# Minibinder design against ALG13

The target was the UDP-N-acetylglucosamine transferase subunit ALG13 from Trichosporonaceae.

Target sequence: MSTQTQTKGKTLLVTVGSTQFAELSDAVLAESTIAALRAAGVSTLIVQLGFAPIPAHVAAVVGREGGKGEVGGLRVEVMRYTGSPGEMDALMRSADGVVSHAGSGSILAALRMPRPLLVVPNDALMDDHQQELAEALKEGGYLSVSDVDQLAAGVQEMFGTQHKPFPPAKPERFAAILDETAGFV

Starting binder: MFSEAEQIFIARFYKNIRQLRKEGVGISPLEAFYLLSNLLSSVDPDDDEQVDRVLRSTVDRLRAAR

Computed backbone of the complex, before any changes:
């Protein structure tokens, strides 16, 4: 009996943190996007979408307040929020890749874990500083960036790229700042 | 993901970076982000006095380095 290595489908996590980013959740849950993600090798899609409405074709399967079901041949789980920062960390660790808004905290958490990361800026809410950071990290090779219209291509690029590991913390280089704040020297 | 206290620290850090940039103190987005990552790994975000001192010392060091 021959033994074959079987390619397991990928889990993709999409998160908006505490923001409202209906454009991202609408785009990732669109039927055309789900088909393209499946073609790209995604088998499980987890979407944390906060207050955004769940699209009708998804809500018919997972419920109006979220849940699990099959949509377009993907296992889809939708939730509004996680119960804790630790629960989100567990979701990120379970995923093969993460799509996130351009929040600096979300980016740092994914890069330090690490998880492959695609950043989708929310142009309506994002200031120039957040856009500069996302583009600098992309140029440095640490993550991928796309807009909402190119999500599936962005996900393929993220999975096909070996991103550089973000440099680990080196607390000894910053010990003088911490020592000065702890007392007089 | 980060606690509420850590998220407040991040917001205050970037408020300080924006103020420094208005004063003409140049720090690249990557340099600021790396600095943030180190401060978050070391600070107790629930210790308000430590947070205030760390953020002030960081600003003072960045001004001195320009």
């Amino acid at each position: 009996m021959s033994t074959q290595t079987q390619t397991k489908g990928k889990t993709l996590l999409v998160t908006v943190g505490s923001t409202q980013f209906a454009e991202l959740s609408d785009a990732v849950l669109a039927e055309s996007t789900i088909a393209a993600l499946r073609a790209a090798g995604v088998s499980t899609l987890i979407v944390q979408l906060g207050f955004a409405p769940i699209p009708a074709h998804v809500a018919a399967v997972v419920g109006r307040e979220g849940g699990k079901g099959e949509v377009g041949g993907l296992r889809v789980e939708v939730m509004r929020y996680t119960g804790s920062p630790g629960e989100m960390d567990a979701l990120m660790r379970s995923a093969d890749g993460v799509v996130s808004h351009a929040g600096s905290g979300s980016i740092l958490a994914a890069l330090r874990m690490p998880r492959p990361l695609l950043v989708v800026p929310n142009d309506a809410l994002m200031d120039d500083h957040q856009q500069e950071l996302a583009e600098a990290l992309k140029e440095g090779g640490y993550l991928s960036v796309s807009d909402v219209d190119q999500l599936a291509a962005g996900v393929q690029e993220m999975f096909g790229t070996q991103h550089k590991p973000f440099p680990p913390a080196k607390p000894e280089r910053f010990a003088a700042i911490l020592d000065e704040t702890a007392g007089f020297v | 993901m980060f606690s509420e206290a850590e998220q407040i620290f991040i917001a205050r850090f970037y408020k300080n970076i924006r103020q420094l940039r208005k004063e003409g103190v140049g720090i690249s987005p990557l340099e600021a982000f790396y600095l943030l990552s180190n401060l978050l790994s070391s600070v107790d975000p629930d210790d308000d006095e430590q947070v205030d001192r760390v953020l002030r010392s960081t600003v003072d060091r960045l001004r001195a380095a320009r």

All structures, and every verdict on whether binding rose, fell or held steady, came from computation rather than measurement.

## Step 1: P29A, A32S, S37N, N38H

These four mutations in the binder's second helix together increased predicted affinity and were carried forward. Ala29 gained a backbone hydrogen bond to target Glu132, and Ser32 hydrogen-bonded to target His129. Asn37 kept the serine's contact with target Leu108, reached Phe166 and hydrogen-bonded to Arg112. His38 traded contacts with target Ala169, Lys170 and Phe174 for Leu178. The new polar pairings may have helped, though no mutation was tested alone.

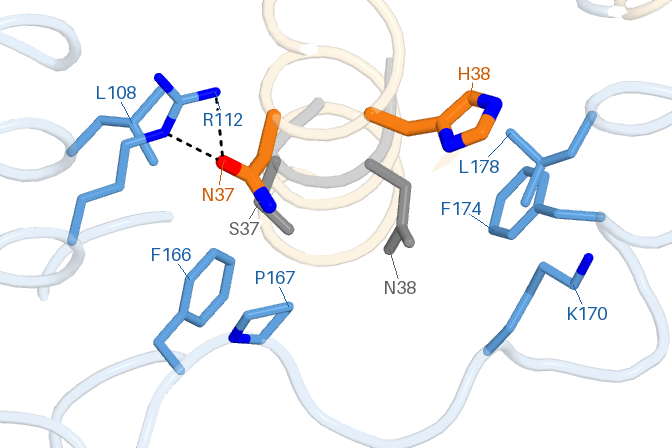
S37N and N38H near target Leu108, Arg112, Phe166 and Leu178, with old side chains gray, new ones orange and target residues blue. In every panel, a dashed line is a polar contact in that particular model; the description keeps to bonds found in a majority of the models.

## Step 2: F2L, S41Q, R61Y

The variant was predicted to bind more weakly than the parent sequence. Near the binder's N-terminus, Phe2 had covered target Gly105, Leu108, Ala109 and Arg112, whereas the smaller leucine kept only Gly105. Gln41 lost the serine's hydrogen bond to target Arg112, and Tyr61, in helix 3, gave up a salt bridge to target Glu180. Any of these could have contributed.

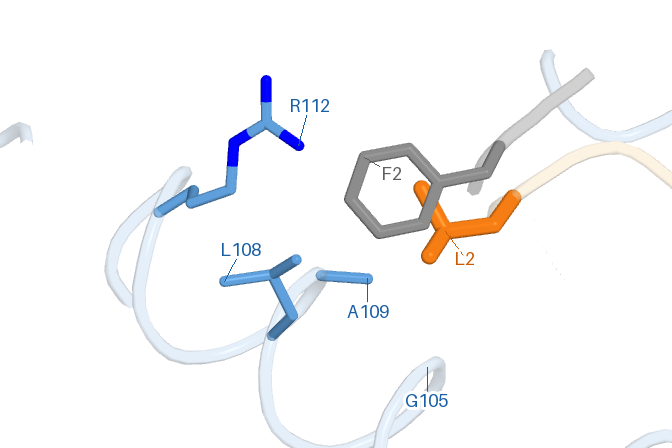
F2L beside target Gly105, Leu108, Ala109 and Arg112.

## Step 3: A29G, Y34N

Predicted affinity was essentially unchanged, and the parent sequence stayed. Gly29 kept the backbone hydrogen bond to target Glu132 but lost the alanine's packing. Tyr34 had lain along the target loop from Pro167 to Pro171, while asparagine only grazed Phe166. The binder shifted, breaking the salt bridge from its Glu31 to target Arg173 and making new contacts with Ala136, Ile177 and Thr181, which perhaps compensated.

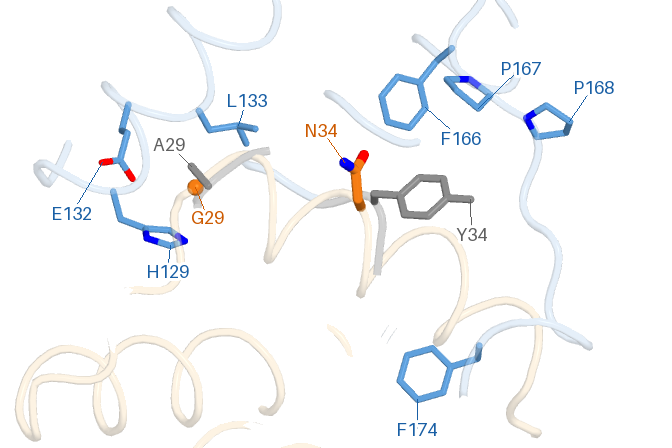
Y34N and A29G with target His129, Glu132, Leu133, Phe166 and Pro167.

## Step 4: I27E, A29N, E31W, S32L

This set came out behind in the prediction. Binder Ile27, in the loop before helix 2, had rested on target Phe174, and the charged glutamate found no partner. Asn29 still hydrogen-bonded to target Glu132 but left His129. Trp31 exchanged the salt bridge for packing on target Ile177, and Leu32, with no hydroxyl, lost the hydrogen bond to His129. A looser hold around target His129 was one plausible cause.

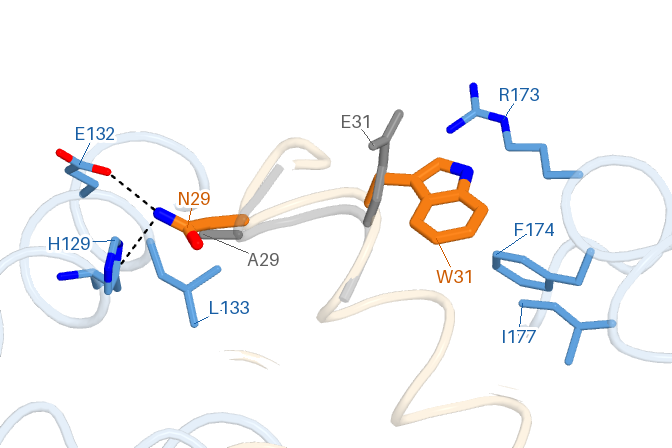
A29N and E31W with target His129, Glu132, Arg173, Phe174 and Ile177.

## Step 5: Y14I, I27H, L62E

A large predicted loss followed. Tyr14, in the binder's first helix, had packed against target Ser104 and His129, but the shorter isoleucine scarcely reached Ser104. His27 and Glu62 put polar groups where hydrophobic side chains had met target Phe174 and Ile177, and neither held a contact. The binder moved, probably because several supports went at once.

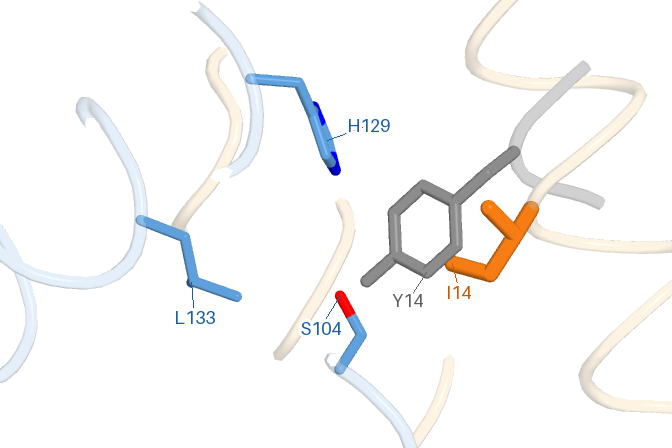
Y14I near target Ser104, His129 and Leu133.

## Step 6: L30K, S32V, L36F

With these helix 2 mutations, predicted affinity decreased sharply. Lys30 touched target Ala136 instead of Leu137, placing a charge where leucine had made a hydrophobic contact. Val32 could not hydrogen-bond to target His129. Phe36 spread from target Leu108 onto Ser104 and Gly105, while binder Phe2 lost Leu108 and Tyr14 lost His129, suggesting that the added ring crowded its neighbours.

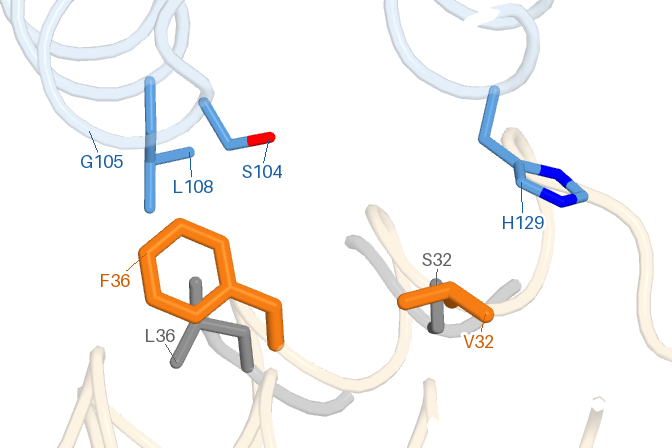
L36F and S32V with target Ser104, Gly105, Leu108 and His129.

## Step 7: E31D, S32H

The pair fell behind the parent sequence in the prediction. Asp31, one carbon shorter than glutamate, lost target Arg173 and Phe174 and lay against Ile177. His32 touched target His129 without hydrogen-bonding to it. The binder repositioned, and Ala29 lost its backbone bond to target Glu132. Since the Arg173 salt bridge had gone without net cost in step 3, the lost hydrogen bonds seemed the likelier explanation.

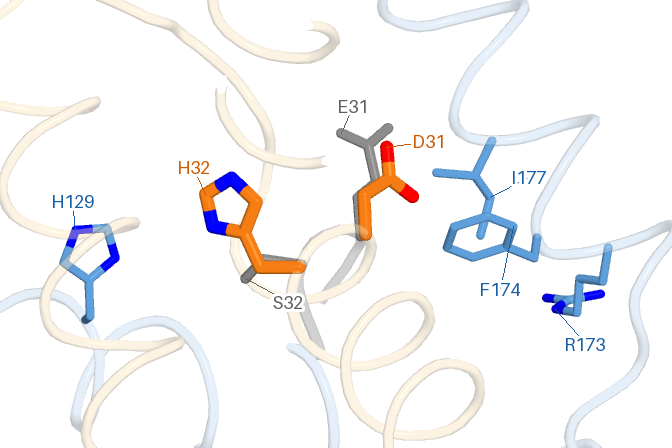
E31D and S32H with target His129, Arg173, Phe174 and Ile177.

## Step 8: A29V, E31Y, N37W

This variant was predicted to bind much more weakly. Val29 kept its packing but not the backbone bond to target Glu132, and Tyr31 left Arg173 for Ile177 and Thr181. Trp37 reached further than asparagine, adding target Leu111, Pro167 and Ala169, but lost the hydrogen bond to Arg112. The binder shifted, so the bulkier side chains may have made their contacts at the expense of overall fit.

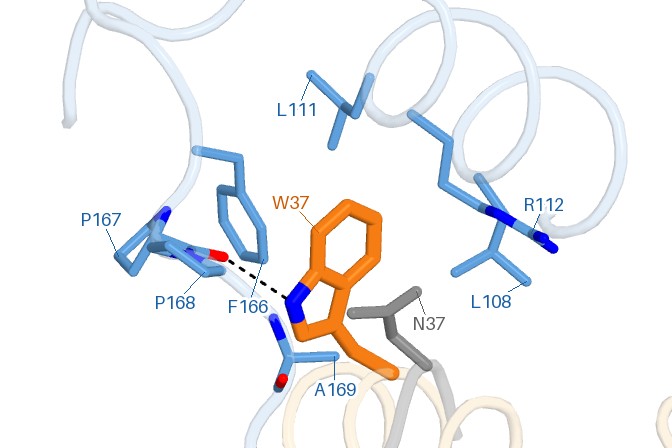
N37W among target Leu108, Leu111, Arg112, Phe166 and Ala169.

## Step 9: I17L, L30R, Y34L, S57F

The outcome was a predicted loss. Leu17 gave up a marginal contact with target His129. Arg30 left the hydrophobic target Leu137 and only brushed Ala136 and Tyr142. Leu34 met target Phe166 instead of the proline-rich stretch after it, and Phe57 gained Phe174 and Leu178 as the binder moved. As in step 6, a charged residue at position 30 looked a poor substitute for leucine.

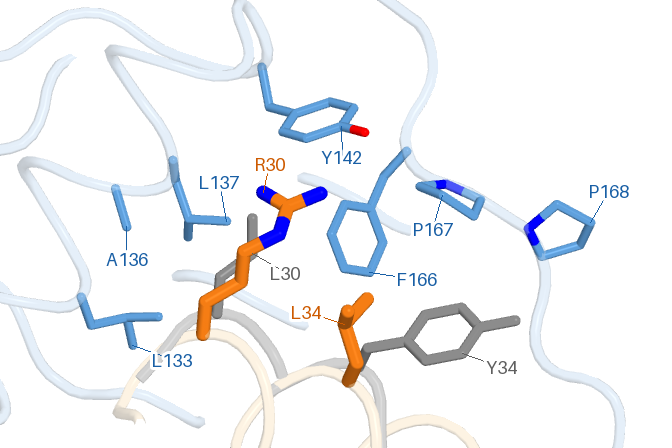
Y34L and L30R with target Ala136, Leu137, Tyr142 and Phe166.

## Step 10: Y14W, L36R, L40I

These mutations came out far behind in the prediction. No reliable binding arrangement emerged, so the new contacts were unknown. In the parent sequence, Tyr14 had met target Ser104 and His129, Leu36 had rested on Leu108, and Leu40 had lain at the edge of Leu108 and Arg112. A larger ring and a charge beside the target's leucine might both have been hard to accommodate.

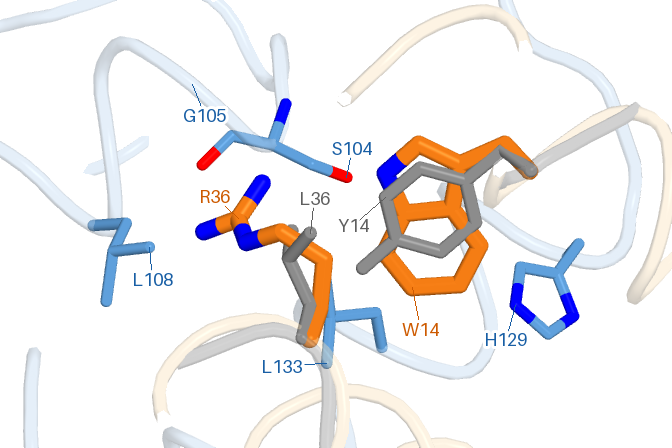
Y14W and L36R laid onto the parent's pose, near target Ser104, Leu108 and His129.

## Step 11: F2T, A29S

Predicted affinity dropped steeply. Thr2 lost the phenylalanine's packing on target Leu108, Ala109 and Arg112, barely reaching Pro85 and Gly105. Ser29 hydrogen-bonded to target His129 and Glu132, but binder Ser32 lost its own bond to His129, as though the two serines competed. Together with step 2, this hinted that position 2 needed a broad hydrophobic side chain.

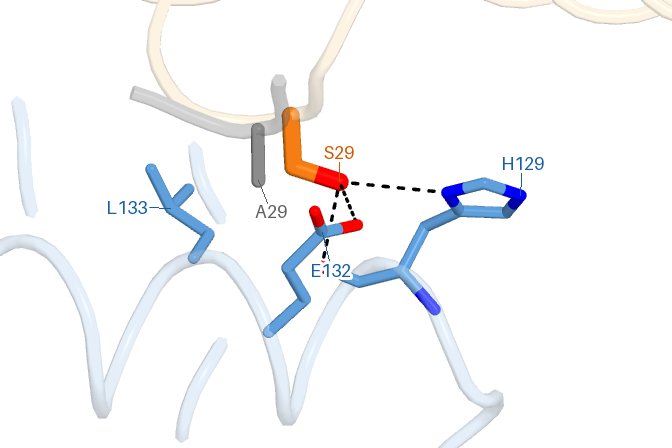
A29S beside target His129, Glu132 and Leu133.

## Step 12: S42A, V54L

The pair was predicted to bind more tightly and became the parent sequence. Both binder positions, in helices 2 and 3, had touched the target's terminal Val185. After a shift in pose, Ala42 packed on target Pro171 and Leu54 on Phe174, both suitable nonpolar partners. Binder Tyr14 gained a hydrogen bond to target Ser104, and Asn37 one to the Pro167 backbone, while the Arg173 contacts disappeared. The benefit may have come from this reseating as a whole.

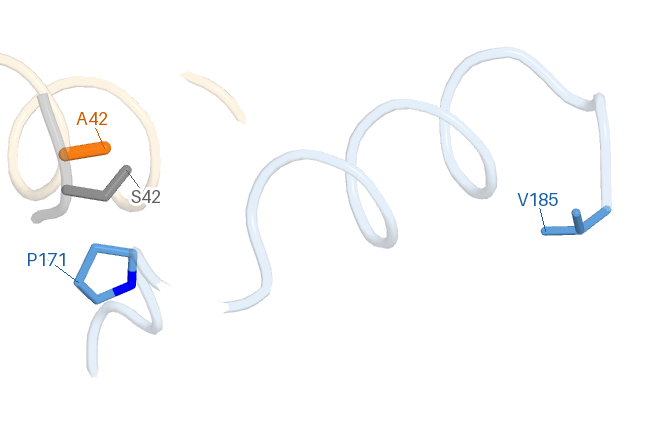
S42A with target Pro171 and Val185.

## Step 13: F2S, L30V, F33M, A42K

The prediction placed this set far behind the new parent sequence. Binder Phe33 had sat among target Ser104, Ile107, Leu108, Leu111, Leu133, Leu137 and Phe166, and methionine kept only Leu108, Leu133 and Phe166. Val30 left target Ala136 and Leu137 for Tyr142, while Ser2 and Lys42 made no lasting contact. The binder shifted, and the broad loss of hydrophobic packing probably explained the result.

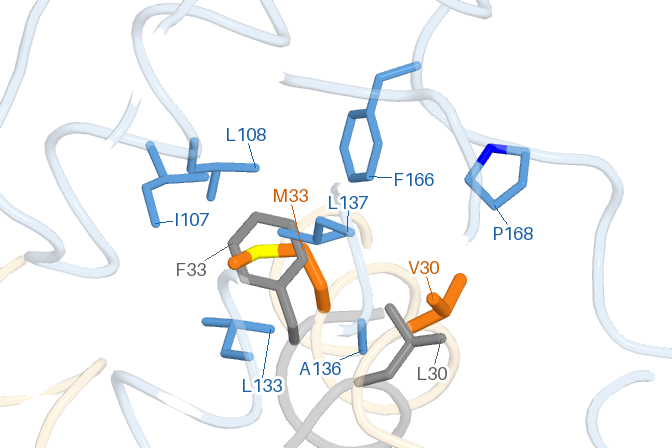
F33M and L30V with target Ile107, Leu108, Leu133, Leu137 and Phe166.

## Step 14: Y34K, R61M, R66A

These mutations brought a predicted gain and were kept. Lys34 only skimmed target Phe166, where tyrosine had packed. Met61 lost the arginine's contact with target Leu178, and Ala66, at the binder's C-terminus, lost a faint one with Ala182. Binder Leu35 picked up target Phe174, but the contacts otherwise offered little explanation for the improvement.

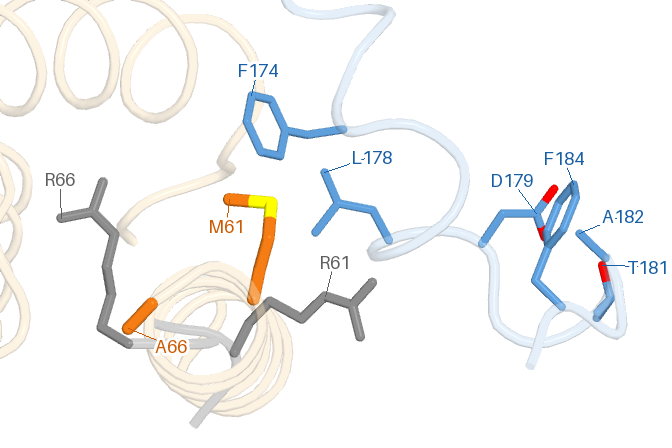
R61M and R66A near target Phe174, Leu178 and Ala182.

## Step 15: M1I, Y14I, Q50F

Predicted affinity decreased greatly. Ile1 retained target Pro85, Met88 and the backbone bond to Asp89, but lacked methionine's reach to Ser106. Ile14 still packed on target Ser104 and His129, yet could not supply the tyrosine's hydrogen bond to Ser104. Phe50, in helix 3, added a contact with target Thr181. Every replacement of Tyr14 had accompanied a large predicted loss, though always alongside other mutations.

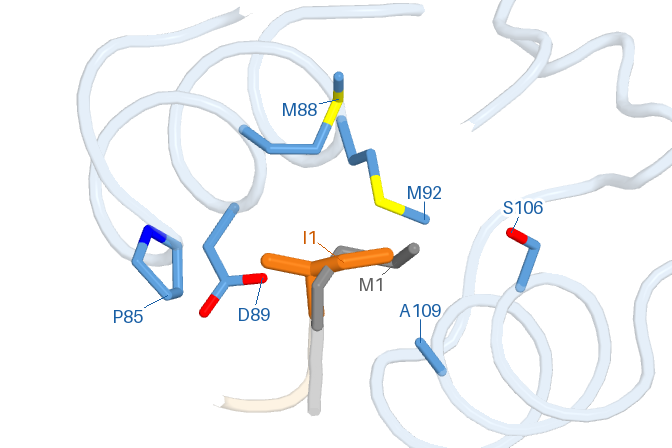
M1I with target Pro85, Met88, Asp89 and Ser106.

## Step 16: S32R, L35Y, L39F, E49D

This variant was predicted to bind more weakly and was not adopted. Arg32 swapped the hydrogen bond to target His129 for a salt bridge to Glu132, while binder Ala29 lost both its His129 packing and its backbone bond to Glu132. Tyr35 and Phe39 merely kept the leucines' contact with target Phe174, and position 49 stayed off the interface. The long arginine may have disturbed a close fit that serine allowed.

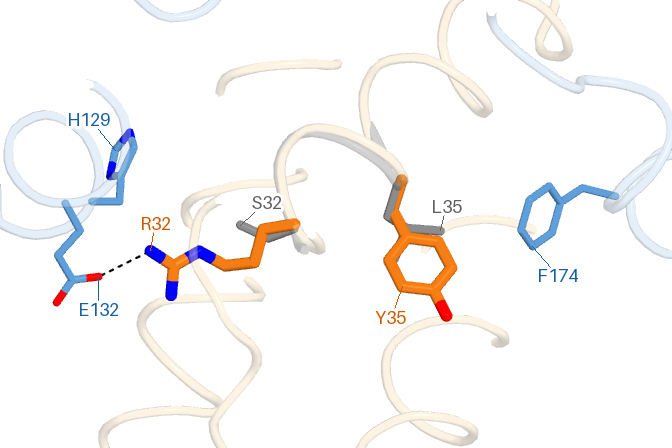
S32R and L35Y with target His129, Glu132 and Phe174.

## The final design

The best design came from step 14 and combined the mutations of steps 1, 12 and 14. It came out far ahead of the starting binder in the prediction, with a confidently modelled interface.

Final binder: MFSEAEQIFIARFYKNIRQLRKEGVGISALESFKLLNHLLSAVDPDDDEQVDRLLRSTVDMLRAAA

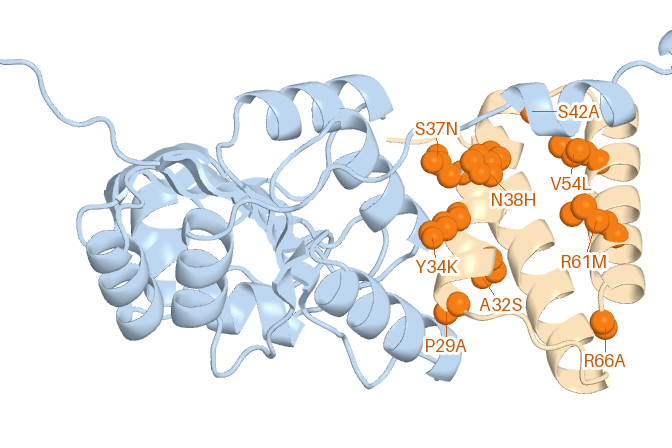
The final complex, with the target pale blue, the binder pale orange and side chains that differ from the start as orange spheres.

## What the target wanted

Because mutations always came in groups, each preference was an inference. The predictions favored a hydrophobic centre, with binder Phe33 among target Ile107, Leu108, Leu111, Leu133, Leu137 and Phe166, flanked by Leu30 and Leu36. They also favored Met1 against target Pro85, Met88 and Ser106, and aromatic Phe2 over Gly105, Leu108 and Ala109.

Around target Ser104, His129 and Glu132, the preferred binder residues were Tyr14 for its ring and hydroxyl, a compact Ala29, and Ser32 as a small hydrogen-bonding partner. Binder Arg21, never varied, supplied a salt bridge to Glu132. Binder Asn37 and His38 hydrogen-bonded to target Arg112 and the backbone of Pro167 and Lys170. Aliphatic side chains completed the interface, with binder Ala42 on target Pro171 and Leu35, Leu39 and Leu54 on Phe174.

The predictions argued against shrinking binder Phe2 or Phe33, replacing Tyr14, putting positive charge at 30 or 36, or adding bulk at 29, 32, 36 or 37. Binder Tyr34, Arg61 and the salt bridge to target Arg173 appeared dispensable, and extra contacts from larger side chains were no guarantee of tighter predicted binding.